# Designing a minibinder against methionyl-tRNA formyltransferase

The target was methionyl-tRNA formyltransferase from Helicobacter, the enzyme that formylates the methionine on the initiator tRNA for bacterial protein synthesis. The site combined an exposed beta strand with a neighbouring helical surface and the loops around them. All structures and binding effects described here were computed, and none was measured.

Target sequence: MRLLFMGTSPFARIVLACLLDQRFEVIALFTQPSKPFGRTQALKHSATKEFLQRAHPHIPIFEPTKLDTPLIETIRTLKPDVIVVVAYGKILPQALLDIAPCLNLHGSILPQFRGASPMQEMILKDASEFGVSVIAMNAQMDAGDILGVARVKRKSYMNAEELGALLAPIGAQLLVEILRQPFKPMPQDHTQASYCAKITKQDGLVCFQEAKEVFLKALAYHPWPGVFLASGLKLFGVELVQEQGTHKEGVLLDLEQESALVGCAKGVLRIASVQAPSKQKMRTKAYMSGKRLKIGDVLG

Starting binder, 76 residues: DDRRRILLRILRRIEEFLREFFGDDGDDDDRVSATVVRRDGKKTFTFDIDGLEITFRFPTSSDDDDEIFVVTEEDE

Co-folded model of the target and the binder:
């Protein structure tokens, strides 16, 4: 079985590595182009490209900016038996979908959370259960027939990075089992569909209204975009101490070693570290000392 | 049988990964159990790995309605 893989993210890298470790024939990788990164402007490769260059340098890598007709003809000449799509970041045109069965591994329990940020949305909704779905793709985003689902009950709160690292190998094994059998598609119940949007930097803006909402955002938006106050003060190591209790928004209630307890209109947070604009990240206690903030003052 | 072989294959890969994901916790002996249920055109594999419950569900068209129950002991 000749497998063409389309994927970009660290999540996709784990899946690609699993397929290769289980000896699937991956005939090519399609991934988002390398981009200049940081002060040096050195090219930063996608996670999947970086992995293949190191571990499987003979596999061809394609980095198209668009999926145009000449590229689609190139894919046709590769003669894939199946196309696997995992966190690729491009809409597949119908001409590409017509070449071979296109399977997509999606980071939610479909039909819930169709769209760009399903894992973050599961965290934001305080889900007691996480999961992934494999679909047979059609022209409608995340609406194709289900080939399999994996569910994981939550034991403890996880941030988005941890959740992705948990779900990727589970999703990879789900995909492996689907690929080893004739496909058995089952339609989604479209009346139960829900959608999530792509996350932007501004989504990380918080205020100290509800401690639990700030806590869930701190989990969902780790490592990016993070959470920050209107002042630009970034918050790190945000933990939920109490869901209830009424306080002045942002009031410093107590110190716990290097962390501060911060009151919300509803609840209490513990904040381990902060970062002011253009400054280094520091422990919250040290920040308070530098700003001459005391218990009873407002963290801002 | 093929069902047990599939179950063991999934179990080994997930167990190996969960050890890497959570890291070595010294004497943390993973407790593992697995159940296979086939009902109503679906095949469900349920795994409990050190209290983490994972369920795989696949559509199926027409197979025997056998239930296969597999229990994998921990620390053994």
């Amino acid at each position: 079985m000749r497998l063409l893989f389309m994927g970009t993210s660290p999540f996709a890298r784990i899946v690609l590595a699993c397929l290769l470790d289980q000896r699937f024939e991956v005939i090519a990788l399609f991934t988002q182009p390398s981009k200049p990164f940081g002060r040096t402007q050195a090219l930063k490769h996608s996670a999947t490209k970086e992995f293949l260059q190191r571990a499987h340098p003979h596999i061809p890598i394609f980095e198209p900016t668009k999926l145009d007709t000449p590229l689609i003809e190139t894919i046709r000449t590769l003669k894939p038996d199946v196309i696997v799509v995992v966190a690729y970041g491009k809409i597949l045109p119908q001409a590409l979908l017509d070449i071979a069965p296109c399977l997509n591994l999606h980071g939610s329990i479909l039909p819930q959370f169709r769209g760009a940020s399903p894992m973050q949305e599961m965290i934001l909704k305080d889900a007691s259960e996480f999961g992934v779905s494999v679909i047979a793709m059609n022209a409608q985003m995340d609406a194709g027939d289900i080939l399999g689902v994996a569910r994981v009950k939550r034991k403890s709160y996880m941030n988005a990075e941890e959740l992705g690292a948990l779900l990727a190998p589970i999703g990879a094994q789900l995909l492996v089992e689907i690929l080893r059998q004739p496909f058995k598609p089952m339609p989604q119940d479209h009346t139960q569909a829900s959608y999530c949007a792509k996350i932007t930097k501004q989504d990380g803006l918080v205020c100290f209204q509800e401690a639990k909402e700030v806590f869930l955002k701190a989990l969902a938006y780790h490592p990016w975009p993070g959470v920050f106050l209107a002042s630009g003060l970034k918050l790190f190591g945000v933990e939920l101490v109490q869901e209830q209790g009424t306080h002045k928004e942002g009031v410093l209630l107590d110190l716990e070693q290097e962390s501060a307890l911060v009151g919300c209109a509803k609840g209490v947070l513990r904040i381990a570290s902060v970062q002011a604009p253009s400054k280094q990240k520091m422990r919250t206690k040290a920040y308070m000392s530098g700003k001459r903030l005391k218990i009873g003052d407002v963290l801002g | 049988d093929d069902r047990r072989r599939i179950l063991l294959r999934i179990l080994r890969r997930i167990e190996e990964f969960l050890r890497e994901f959570f890291g070595d916790d010294g004497d943390d002996d993973d407790r593992v159990s697995a159940t296979v249920v086939r009902r109503d055109g679906k095949k469900t594999f349920t795994f409990d790995i050190d209290g983490l419950e994972i369920t795989f569900r696949f559509p199926t068209s027409s197979d025997d309605d056998d239930e296969i129950f597999v229990v994998t002991e921990e620390d053994e």

In the starting model, the binder's third strand ran alongside the target strand, with backbone hydrogen bonds from binder E53, T55 and R57 to target K153, R151 and V149, respectively. The binder's first helix lay across the helical surface. Each candidate carried one mutation and was compared with the reference, meaning the best design up to that point, initially the starting binder.

## The first helix and the second strand

The candidate with F21Y, in the binder's first helix, was predicted to bind about as tightly as the reference. F21 had rested against target E162, A165 and L166, whereas the tyrosine lay against the target's I14. Adding a hydroxyl to the ring thus exchanged one set of neighbours for another with no evident benefit, and the mutation was not kept.

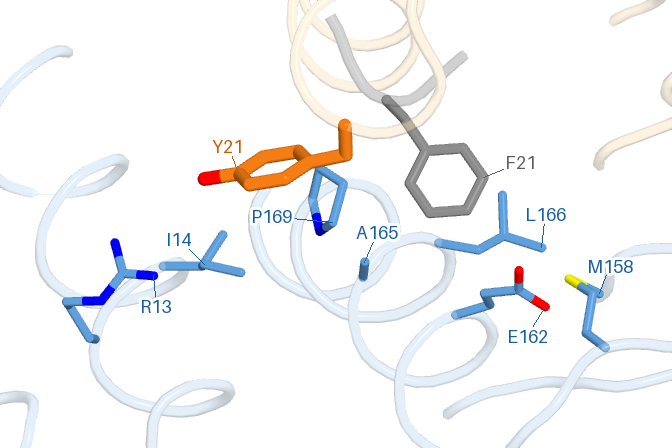
F21Y near target I14, E162, A165 and L166, with the old side chain in gray, the new one in orange and target residues in blue. These views use one predicted model apiece and draw its polar contacts as dashes; a bond that most other predictions lack is treated as absent in the text.

T46S, in the binder's second strand, left predicted binding essentially unchanged. Serine retains the hydroxyl of threonine but lacks its methyl group. Neither residue made steady contact with the target, so the interface probably had little to gain or lose. The reference kept T46.

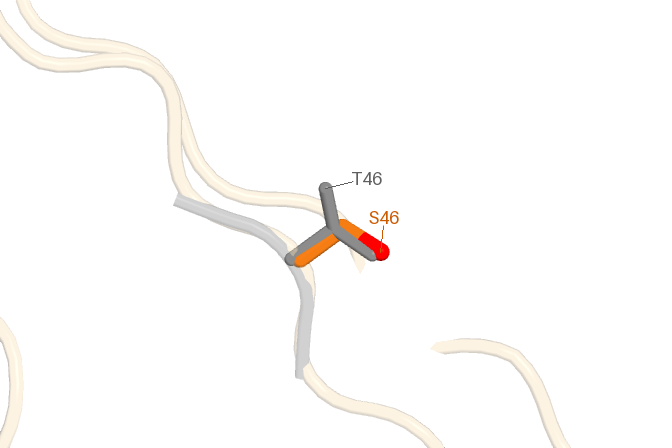
T46S in the binder, with no target residue near enough to be drawn.

With R13Q, back in the first helix, the binder was predicted to bind about as well as before. The arginine had formed a salt bridge with target D21 and touched Q22, while the shorter, neutral glutamine met target Q173 instead. Either the salt bridge contributed little, as is common for charges exposed to water, or the new contact made up for it. The mutation was set aside.

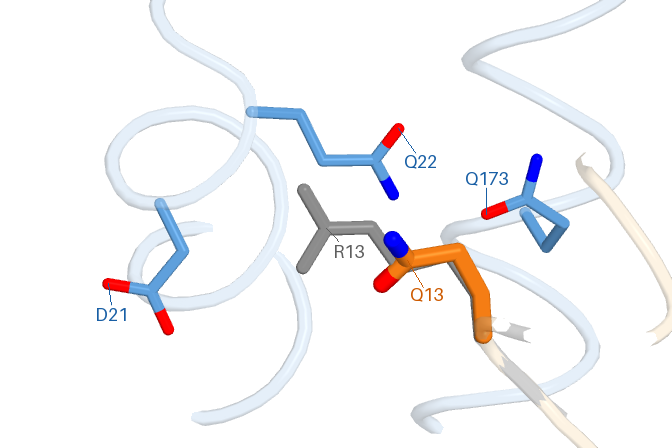
R13Q with target D21, Q22 and Q173.

## The third strand, the helix and the loops

P59Y, in the third strand, made no appreciable difference to predicted affinity. The proline had sat against target L147, K184 and M186. Tyrosine touched I146 and M186 and formed a backbone hydrogen bond with K184, in keeping with its having the amide hydrogen that proline lacks. Binder F58 and T60 also gained contact with target F183, while binder K42 lost contact with M186. These rearrangements apparently balanced out, and P59 stayed.

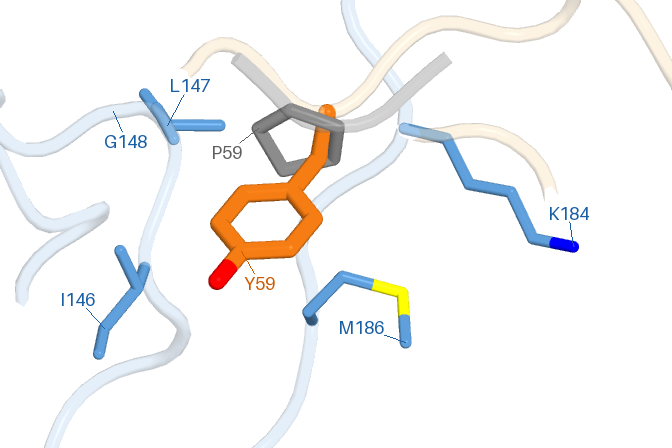
P59Y among target I146, L147, K184 and M186.

The helix mutation I10V was predicted to bind neither more tightly nor more weakly to any clear degree. Isoleucine had reached target Q173 and E177, but valine, shorter by one carbon, had no steady partner. This suggested that the lost packing mattered little on its own. The reference remained the starting binder.

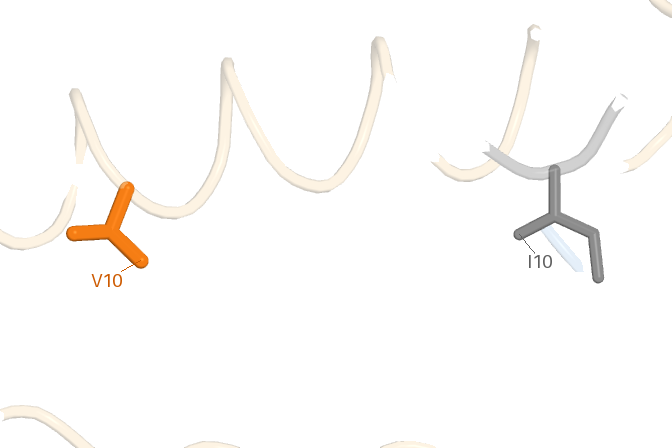
I10V, with the old binder laid onto the new pose and no target residue close enough to show.

The G51A candidate was predicted to bind far more weakly. G51, in the loop leading into the third strand, had only grazed target K155, yet with alanine the binder could no longer be placed reliably on the target. So slight a contact did not explain the loss. Glycine can adopt backbone angles unfavourable to other residues and fit where a methyl group cannot, and either property may have mattered here. The mutation was discarded.

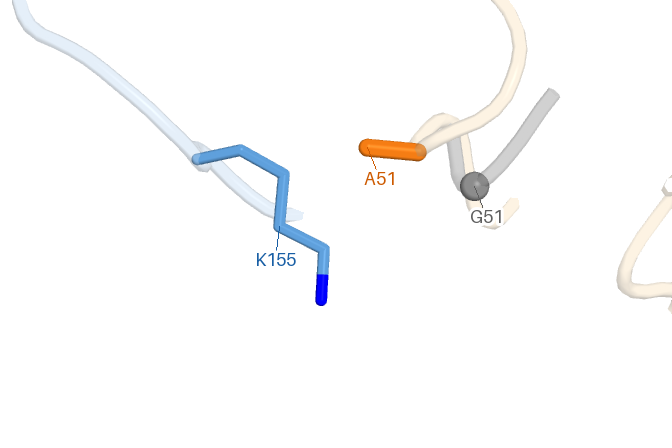
G51A beside target K155.

For T55D, in the middle of the third strand, predicted binding stayed level with the reference. Both residues made the backbone hydrogen bond with target R151. Although aspartate brought a negative charge near that arginine, no salt bridge appeared, perhaps because the short side chain was poorly placed to form one. Binder K42 also lost its contact with target M186. T55 was retained.

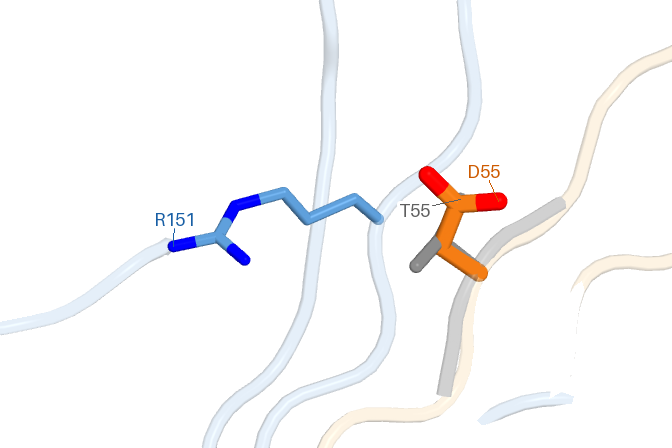
T55D next to target R151.

F56W, one position along the strand, gave a candidate predicted to bind more weakly. The phenylalanine had nestled among target A150, I170, Q173 and L174, where strand and helix met. With tryptophan, no bound arrangement was dependable enough to read contacts from. The double ring was plausibly too bulky for this recess, and it was not carried forward.

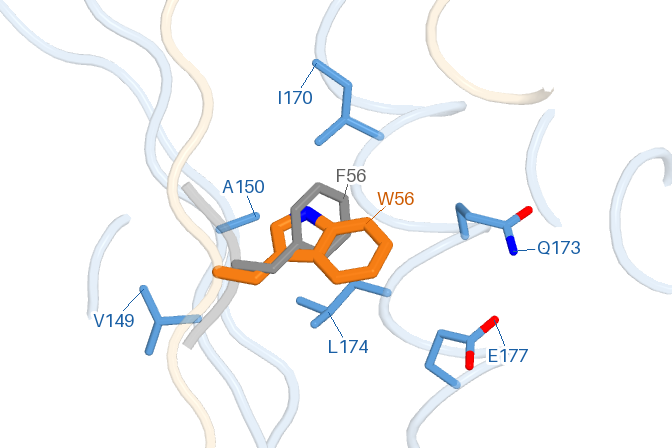
F56W with target A150, I170, Q173, L174 and E177.

T72D, in a loop near the binder's C-terminus, had no clear effect on predicted binding. Neither threonine nor aspartate engaged the target steadily, so the added negative charge presumably found no partner there. The reference did not change.

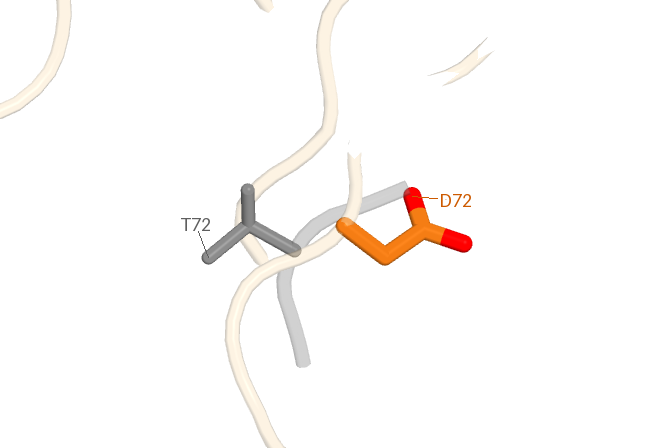
T72D in the binder, with no target residue within drawing range.

## Side chains facing the target's helical surface

The F21L candidate was predicted to bind about as tightly as the reference. Leucine preserved the packing against target A165 and L166 but gave up the contact with E162. Taken with F21Y, this suggested that the position tolerated several sizeable, mostly nonpolar side chains and did not require a ring. F21 remained in place.

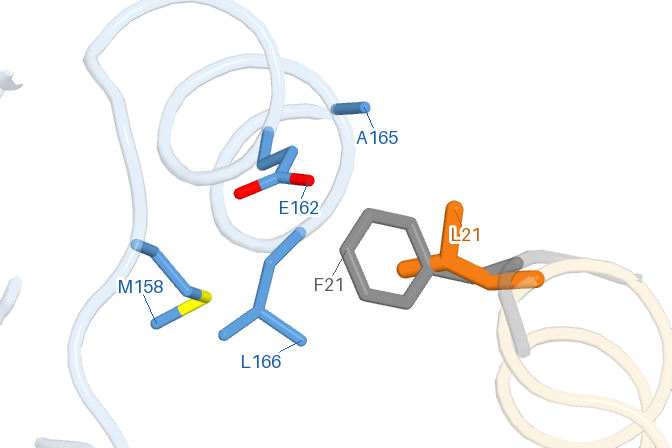
F21L near target M158, E162, A165 and L166.

With F56Y, the binder was predicted to bind more tightly. Tyrosine kept the phenylalanine's contacts with target A150, I170, Q173 and L174 and added a hydrogen bond to the backbone of I170. Elsewhere, binder I6 came into contact with target E177. The likely explanation was that tyrosine, unlike tryptophan, preserved the ring size that fitted the recess while offering a hydroxyl to a nearby backbone partner. This candidate became the reference, and F56Y was carried forward.

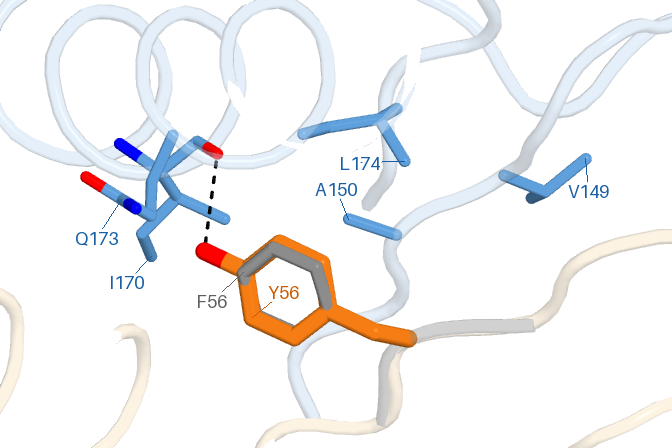
F56Y among target V149, A150, I170, Q173 and L174.

## Charged residues around the site

G51D, made on the F56Y reference, was predicted to bind far more weakly. Where glycine had lightly brushed target K155, aspartate left the complex without a trustworthy arrangement. An acid beside a lysine might look attractive, but any such attraction was evidently insufficient. Since neutral alanine had also fared very badly, the more likely cause was the loss of glycine's small size or backbone freedom. G51 stayed.

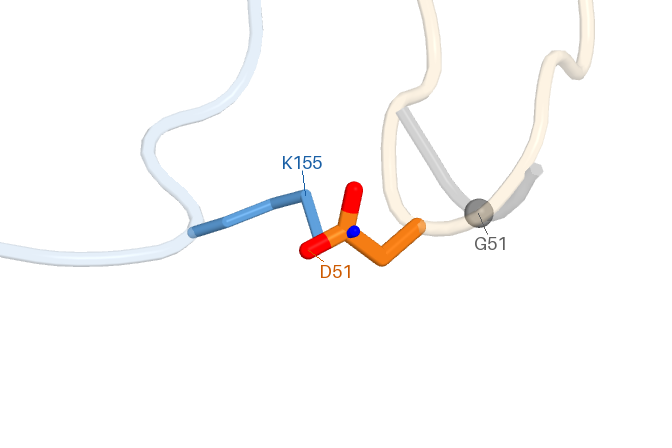
G51D beside target K155, with the variant laid onto the earlier design's pose.

R13T produced no appreciable shift in predicted affinity. In this reference, binder R13 formed a salt bridge with target D21 and touched Q22 and Q173. Threonine kept only Q173 as a partner, adding a hydrogen bond to it, and binder I14 lost contact with target I170. As with R13Q, a neutral polar residue seemed able to stand in for the arginine without improving on it. The mutation was not adopted.

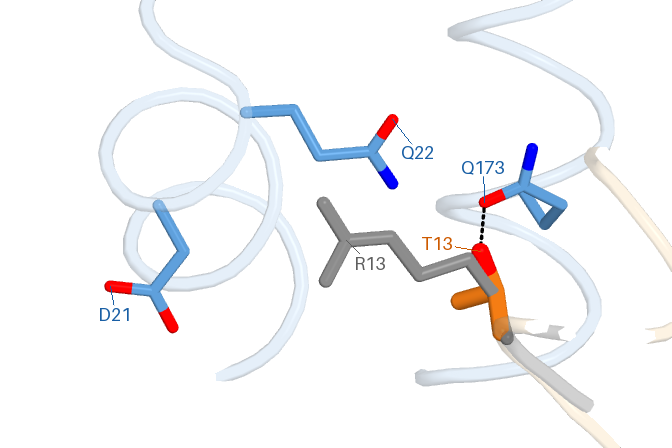
R13T with target D21, Q22 and Q173.

The candidate with R57E, in the third strand, was predicted to bind far more tightly. Binder R57 had held its positive charge close to that of target R151. Glutamate preserved the backbone hydrogen bond with target V149 and formed a salt bridge with R151. Binder F22 also gained contact with target M158, while binder I14 lost contact with I170. The large gain probably arose because a single mutation both removed a repulsion and supplied an attraction, whereas T55D had done neither. This candidate became the reference.

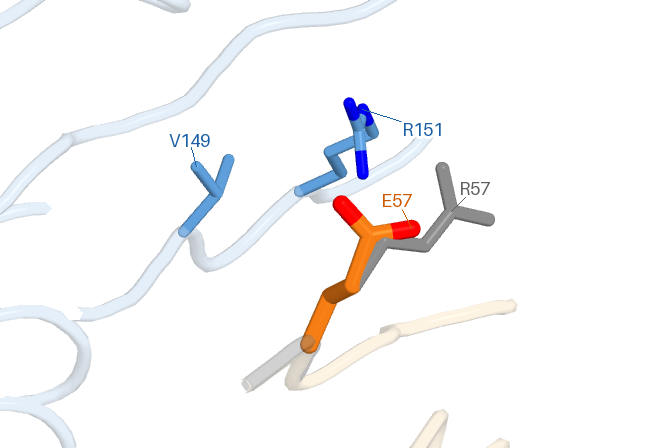
R57E with target V149 and R151.

## The whole interface

The best design was F56Y+R57E. It was predicted to bind far more tightly than the starting binder, and its interface was modelled with confidence.

Final binder sequence: DDRRRILLRILRRIEEFLREFFGDDGDDDDRVSATVVRRDGKKTFTFDIDGLEITYEFPTSSDDDDEIFVVTEEDE

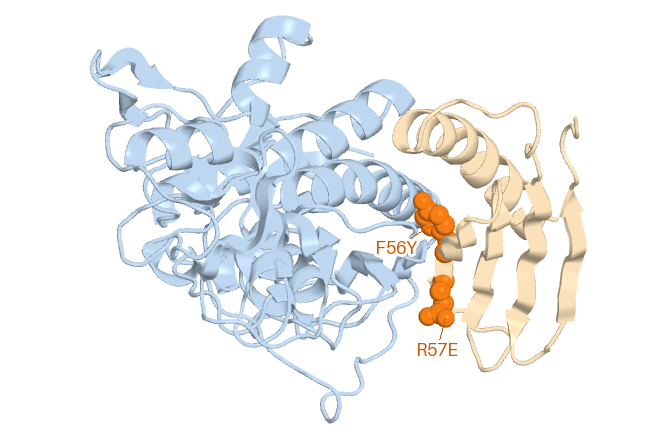
The final complex, with the target in pale blue, the binder in pale orange and the side chains of F56Y+R57E as orange spheres.

The predictions favoured a binder built around strand pairing, with the backbone of binder positions 53, 55 and 57 bonded to target K153, R151 and V149. Largely nonpolar side chains accompanied this pairing: binder L52 and I54 against target V152, F58 against L174, E177 and I178, and P59 against L147, K184 and M186. From the helix, binder F17, F21 and F22 covered the patch around target L166, while I6, R9 and I10 met target E177. Most of these positions were never mutated, so their roles rested on modelled contacts alone.

The clearest preferences were for glutamate at binder position 57, opposite target R151, for tyrosine at 56, filling the recess and bonding to the backbone of target I170, and for glycine at 51. Binder positions 10, 13, 21, 46, 55, 59 and 72 tolerated the substitutions tried but gained nothing evident from them. The predictions argued against a positive charge at 57, a ring as large as tryptophan's at 56, and replacing G51 with even a small side chain.